# Point mutations in a minibinder designed against cyanobacterial GrpE

Target, protein GrpE from Cyanophyceae (possibly a single domain): MLNSDRQGIELIRRNFLDLLKQHQIVPISVLEQKFDPECMYALGQQTSDAPPNTVIQEVVRGYRYRDRVLREAQVIVSTDKTR

Starting minibinder, 90 residues: DEDEYFFESIRKLYIMLLKFYEDGFERPEYYVDFLEDFVENNNGGNRELLMGAIQLIIEFARRNADDEEEKYEFLRRLARLRRRLLRAAQ

Co-folded model of the target and the binder:
């Protein structure tokens, strides 16, 4: 009974993501990348084992249209133990 | 300058559609209001994307509207937008 609502919503989500892809709107890959202010906004910093200024968490997914940023990703980046 | 106006129009549309997706396609009334305003005040940007977005919202409203009168009204508004976009393509 509940499966028809879930299947319907999941189909809508898939069709929406397909529509975005057809129009060259793709997510920005950010995890484990160096912070890049052209496509990312840093919400904060955390100490970690990753090199400084490495994205360690994606909080909001960013998207681009072709080679232009539609919405920046919002991320948490690594920092040294000294702030 | 024309390229920047075009990009900003597309950007507004895509950010709203992304928000609709991120909200789990809840509260379609907010997004119908946006689409109507967008069509009235912009030169359409990407018509195929707009048509696809309207179709997805129609499918969602058919399945998930709480009130039959609201559902009918939403479907009427969306059909009107769809017809307007089809005429503009002529």
């Amino acid at each position: 009974m509940l499966n028809s609502d879930r299947q319907g919503i999941e189909l809508i989500r898939r069709n929406f993501l397909d529509l975005l892809k057809q129009h060259q709107i793709v997510p920005i890959s950010v995890l484990e990348q160096k912070f890049d202010p052209e496509c990312m906004y840093a919400l904060g910093q955390q100490t970690s084992d990753a090199p400084p200024n490495t994205v360690i968490q994606e909080v909001v997914r960013g998207y681009r249209y072709r080679d232009r940023v539609l919405r920046e990703a919002q991320v948490i980046v690594s920092t040294d133990k000294t702030r | 300058d024309e390229d920047e106006y075009f990009f900003e129009s597309i950007r507004k549309l895509y950010i709203m559609l992304l928000k609709f997706y991120e909200d789990g396609f809840e509260r379609p009334e907010y997004y119908v209001d946006f689409l109507e305003d967008f069509v009235e005040n912009n030169n359409g940007g990407n018509r195929e994307l707009l048509m696809g977005a309207i179709q997805l919202i129609i499918e969602f409203a058919r399945r998930n509207a709480d009130d039959e009168e609201e559902k009918y009204e939403f479907l009427r508004r969306l059909a009107r937008l769809r017809r307007r976009l089809l005429r503009a393509a002529q």

The site comprised a helical stretch of the target (D5, I9, L11, I12, R13, N15, F16, L17, L19, L20 and H23) and adjoining strand residues (I25, Y63, Y65, R68, V69, L70 and R71). All structures and binding outcomes were computed rather than measured.

Each round compared one binder mutation with the parent sequence, the best design up to that point. The first parent was the starting minibinder, which could not be placed reliably on the target.

## 1. R63Q

R63Q was introduced into helix 3, and the predicted outcome for binding was no change. Removing the positive charge left the binder's placement as uncertain as before, and the parent sequence was kept.

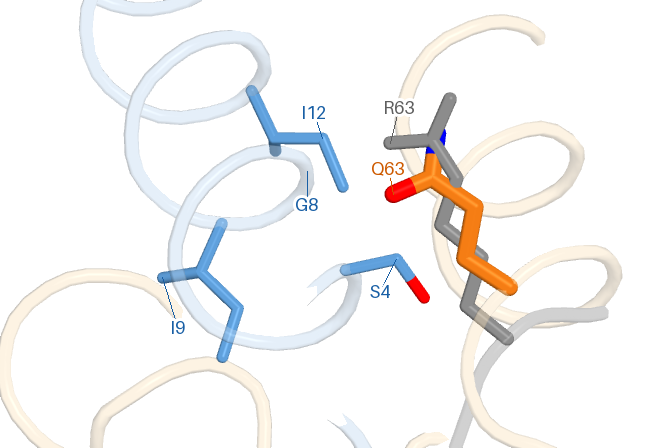
Binder mutation R63Q near target I9 and I12, with the old side chain gray, the new one orange and target residues blue. The close-ups each come from a single predicted structure, whose polar contacts are dashed; the text goes by what most predictions agree on, which may be fewer bonds.

## 2. Y21E

The Y21E variant was predicted to be an equivalent binder. An acid replaced an aromatic ring in helix 1, but neither complex was defined well enough to assign contacts. The mutation was dropped.

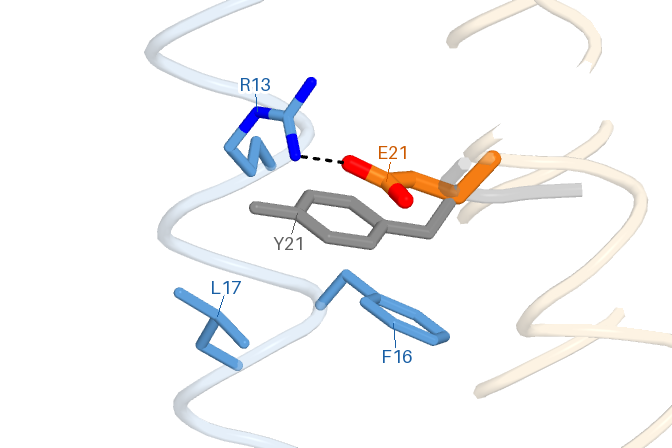
Y21E with target R13, F16 and L17.

## 3. L56W

Against the target, L56W performed on par with the parent sequence in the models. The larger side chain in helix 3 did not settle the binder into a dependable orientation and was not retained.

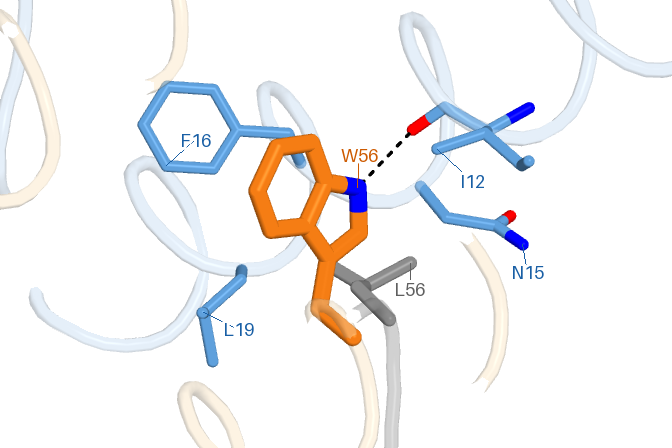
L56W with target I12, N15, F16 and L19.

## 4. L56I

L56I had no appreciable effect on predicted binding. Whereas the parent could not be placed, this variant rested I56 against target F16 and L19. The hydrophobic pairing was plausible but brought no advantage, so leucine stayed.

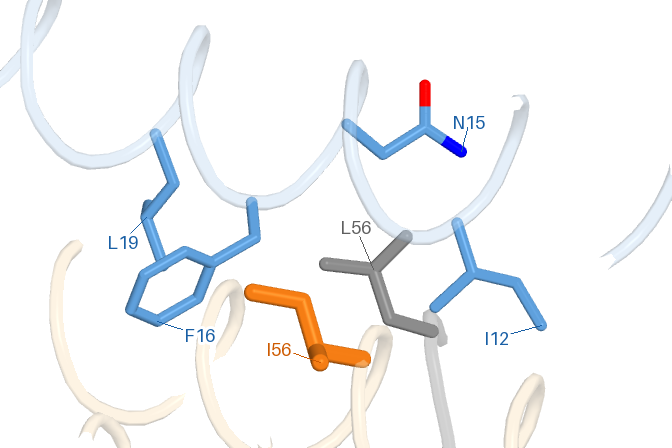
L56I with target I12, N15, F16 and L19.

## 5. D3A

The binder bearing D3A was predicted to perform like the parent sequence. Its position on the target remained unresolved after the loss of this acid early in helix 1, and D3 was kept.

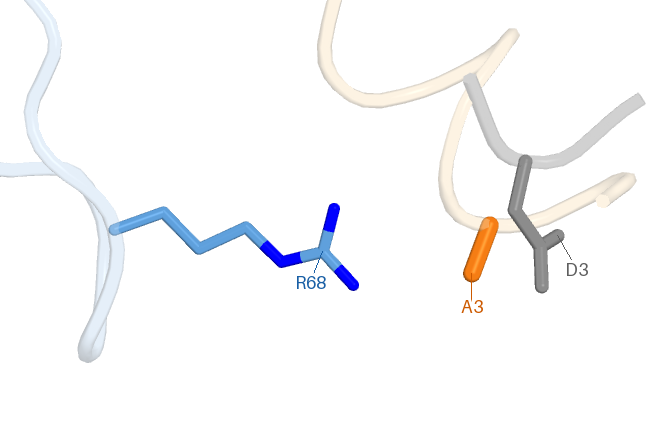
D3A with target R68.

## 6. F60M

With F60M, the modelled hold on the target was neither tighter nor looser. Neither the rigid ring nor the flexible methionine in helix 3 gave a trustworthy complex, and the parent was unchanged.

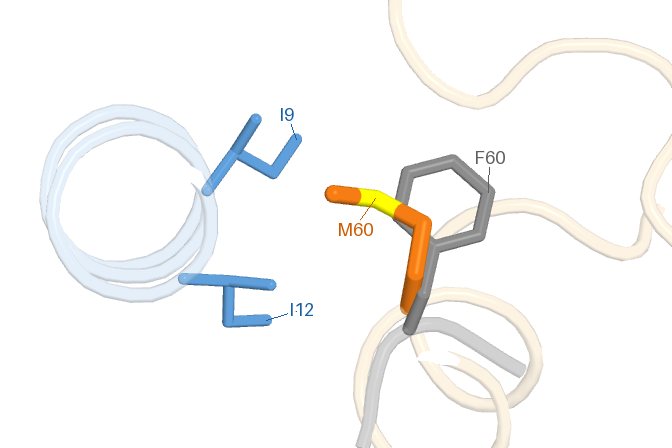
F60M with target I9 and I12.

## 7. L49W

L49W was made in helix 3, with essentially no change in predicted binding. The parent had no assignable contacts, while W49 lay against target H23 and Y65 and hydrogen-bonded to H23. These interactions did not translate into a gain, and the mutation was set aside.

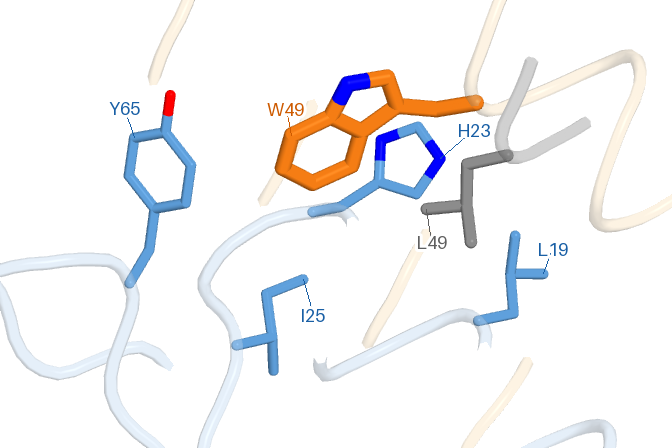
L49W with target L19, H23, I25 and Y65.

## 8. R63T

The R63T variant was computed to be an equivalent binder. Like glutamine, the small polar threonine left the binding mode undetermined, and it was not adopted.

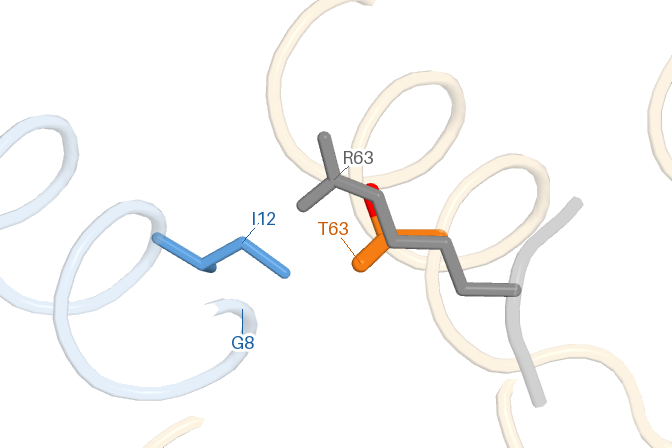
R63T with target G8 and I12.

## 9. F7R

F7R was predicted to perform on par with the parent sequence. Contacts of the original helix 1 phenylalanine could not be assigned, and the arginine formed no persistent ones with the target. F7 was retained.

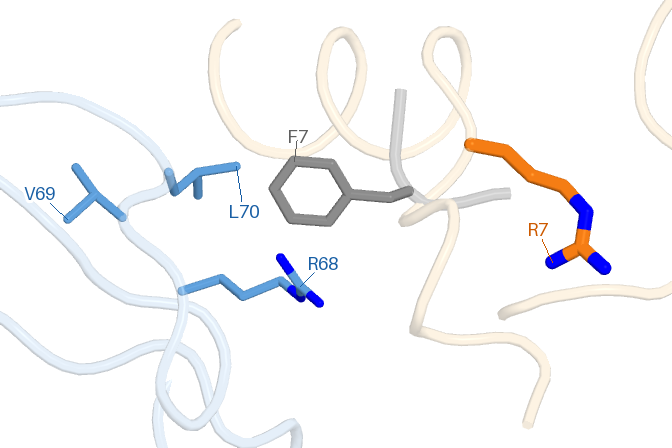
F7R with target R68, V69 and L70.

## 10. R63K

R63K had no evident effect on modelled binding, and the complex stayed ill-defined. Preserving the charge thus made no more difference than removing it, and arginine remained.

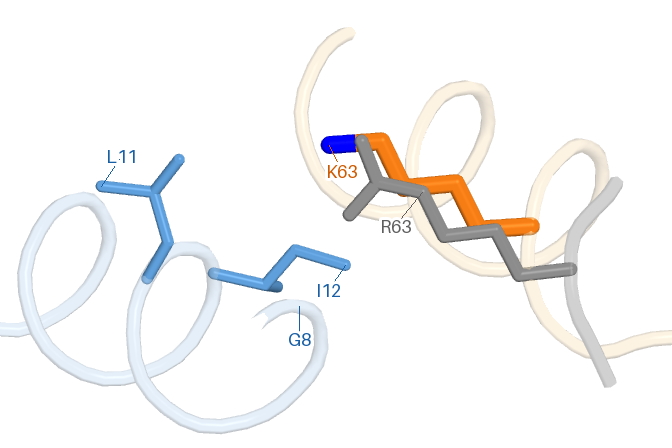
R63K with target G8, L11 and I12.

## 11. E22Q

The binder bearing E22Q underperformed the parent sequence in the predictions and was rejected. The negative charge on this helix 1 residue may have been useful against a site containing several arginines. Neither binder was reliably positioned, however, so contacts could not confirm this.

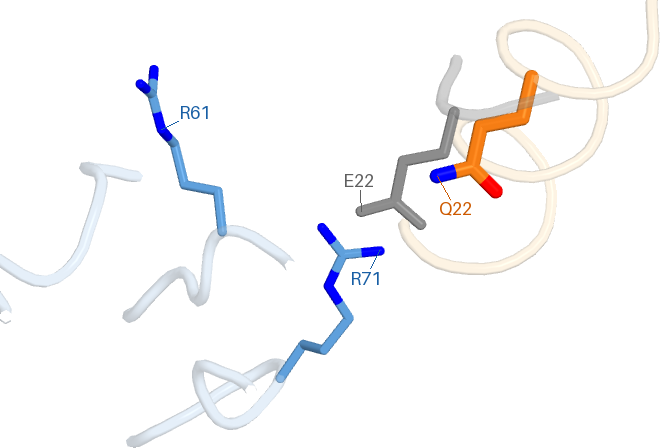
E22Q with target R61 and R71.

## 12. N46I

With N46I, the computed hold was neither tighter nor looser. Making this polar loop residue hydrophobic left the binder without a credible placement, and the starting sequence remained the parent.

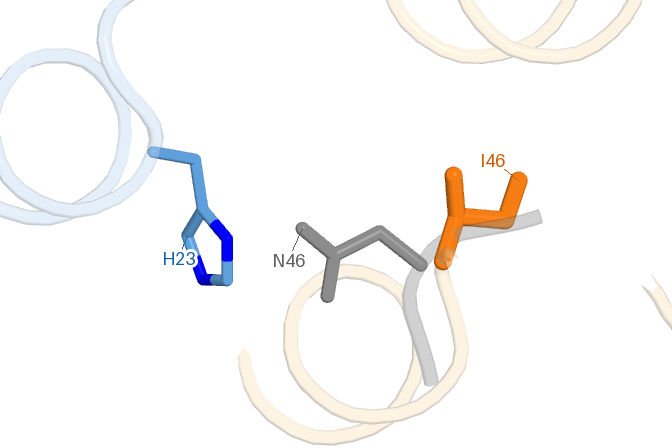
N46I with target H23.

## 13. I10M

I10M was made in helix 1, and the predicted outcome was an improvement. The binder could now be placed on the target, yet M10 itself made no lasting contact with it, so direct interactions did not explain the gain. The unbranched, flexible methionine may have acted indirectly through the binder's own packing. This variant became the parent sequence.

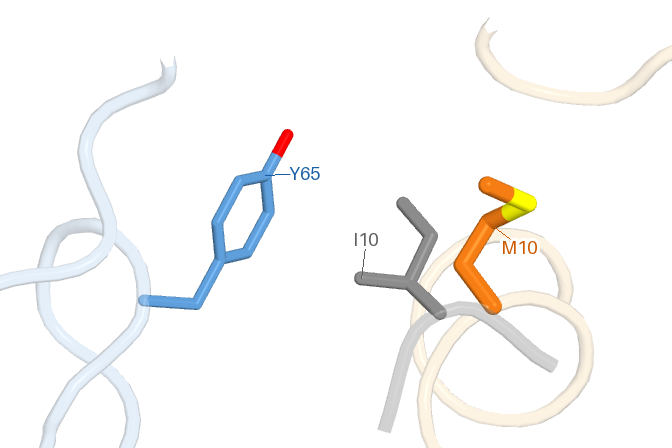
I10M with target Y65.

## 14. L18R

The L18R variant was predicted to be a severely impaired binder. In the parent, L18 of helix 1 sat against target L20 and Y63, whereas with arginine no reliable complex emerged. A charged group was probably poorly tolerated on this nonpolar surface, and the I10M parent was kept.

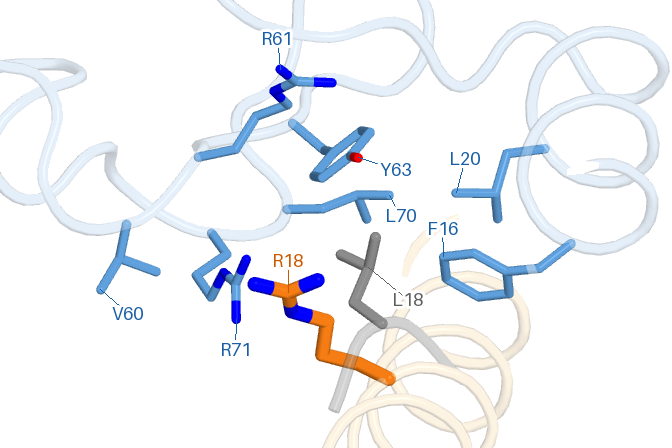
L18R with target F16, L20, Y63 and R71.

## 15. Y14V

Against the target, Y14V performed far better than the parent sequence in the models. Y14, in helix 1, had touched target I25, Y65 and L70. Valine kept I25 and L70 but gave up Y65, while binder M10, one helical turn away, gained contact with all of these residues. Elsewhere, binder L17 and L18 lost contact with target L20, and binder F20 with target F16.

The bulky tyrosine had probably prevented helix 1 from seating well, and the smaller valine appeared to let M10 share the hydrophobic strand surface. Y14V was tested only alongside I10M, so its effect alone was unknown. I10M+Y14V became the parent sequence.

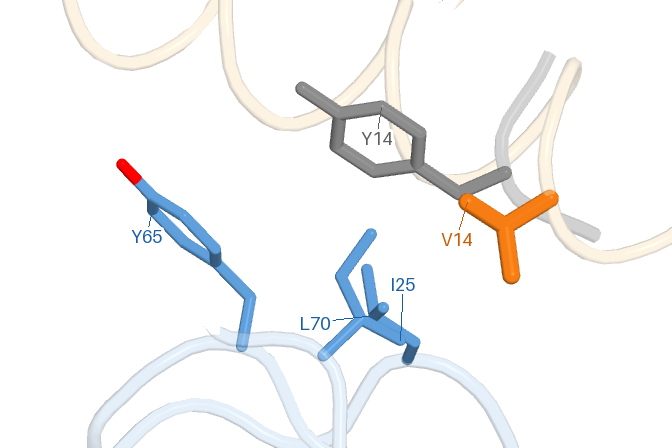
Y14V with target I25, Y65 and L70.

## 16. L49F

L49F impaired predicted binding. L49 had rested on target L19 and H23, and phenylalanine extended this reach to L20 and I25. At the same time, binder M10 lost its contacts with target I25, Y65 and L70. The ring may have crowded methionine away from I25, a cost that would not have arisen with the neutral L49W, whose parent lacked M10. Leucine was retained.

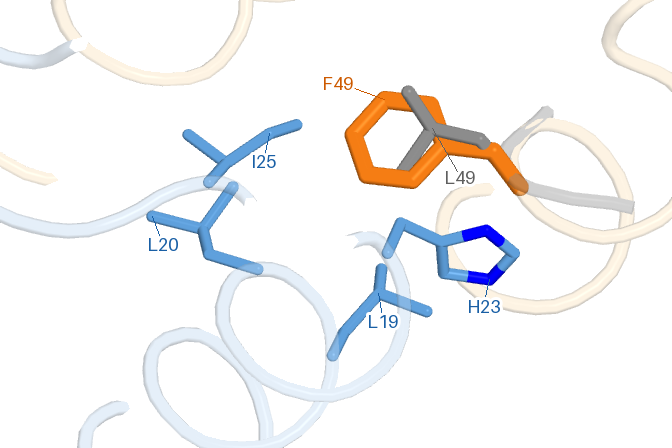
L49F with target L19, L20, H23 and I25.

## 17. L18R

The binder bearing L18R, now on the I10M+Y14V background, was predicted to underperform its parent by a wide margin. Here L18 had lain against target F16, Y63 and R71, and arginine again abolished any dependable placement. Lost hydrophobic packing was the likely cause, perhaps compounded by repulsion from R71. The mutation was discarded.

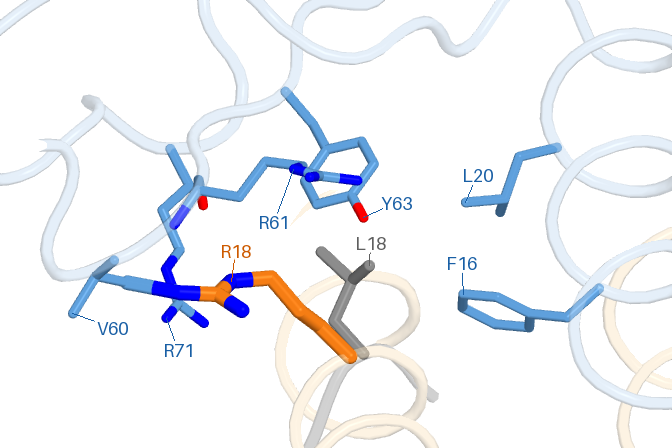
L18R with target F16, Y63 and R71.

## 18. M10W

With M10W, the modelled hold was looser. Tryptophan touched the same target residues as methionine: I25, Y65 and L70. Binder F25 gained contact with target F16 and binder N46 formed a hydrogen bond to target H23, but binder L18 lost F16. The large, rigid ring may have shifted the binder at the expense of L18. Methionine was kept.

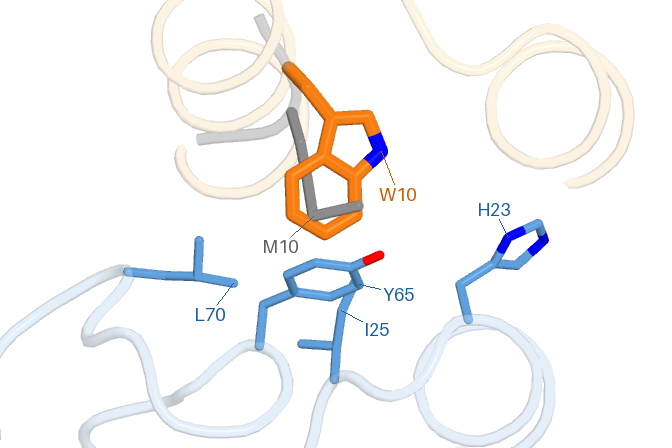
M10W with target H23, I25, Y65 and L70.

## Final design

The best design was I10M+Y14V, which was predicted to bind far better than the starting minibinder and had a confidently modelled interface.

Final sequence: DEDEYFFESMRKLVIMLLKFYEDGFERPEYYVDFLEDFVENNNGGNRELLMGAIQLIIEFARRNADDEEEKYEFLRRLARLRRRLLRAAQ

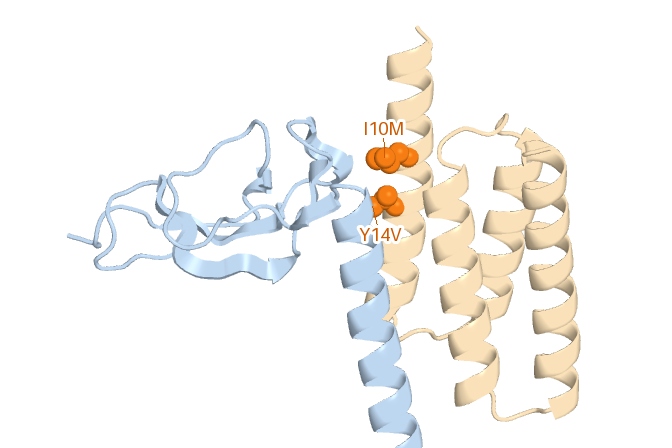
The final complex, with the target pale blue, the binder pale orange and the mutated side chains M10 and V14 as orange spheres.

## What the predictions favored

The predictions favored a largely hydrophobic interface carried by binder helix 1. M10 and V14 covered target I25 and L70, with M10 also reaching Y65, while L18 met target F16, Y63 and R71. The preferred side chains were flexible methionine at 10, small nonpolar valine at 14 and leucine at 18. Nearby, binder F6 and F7 lay on target Y65, and F7 and R11 on target L70.

Acidic residues flanked this core, with binder E4 forming a salt bridge to target R68 and binder E22 to target R71. The latter was consistent with the decline seen for E22Q, whereas E4 was never varied.

Aliphatic and aromatic side chains covered the target's helical stretch. Binder L17, Y21 and L56 converged on target F16, binder F25 and F60 on target I12, and binder L49 on target L19 and H23. The neutral mutations at 7, 21, 56 and 60 were made on a parent with no settled placement, so they did not show these positions to be dispensable.

The models most strongly disfavored arginine at 18 and, alongside M10, tyrosine at 14. Tryptophan at 10, phenylalanine at 49 and loss of the charge at 22 were also unfavorable. Overall, the predictions favored side chains sized to fit together on the target over larger ones that reached further but disturbed their neighbors.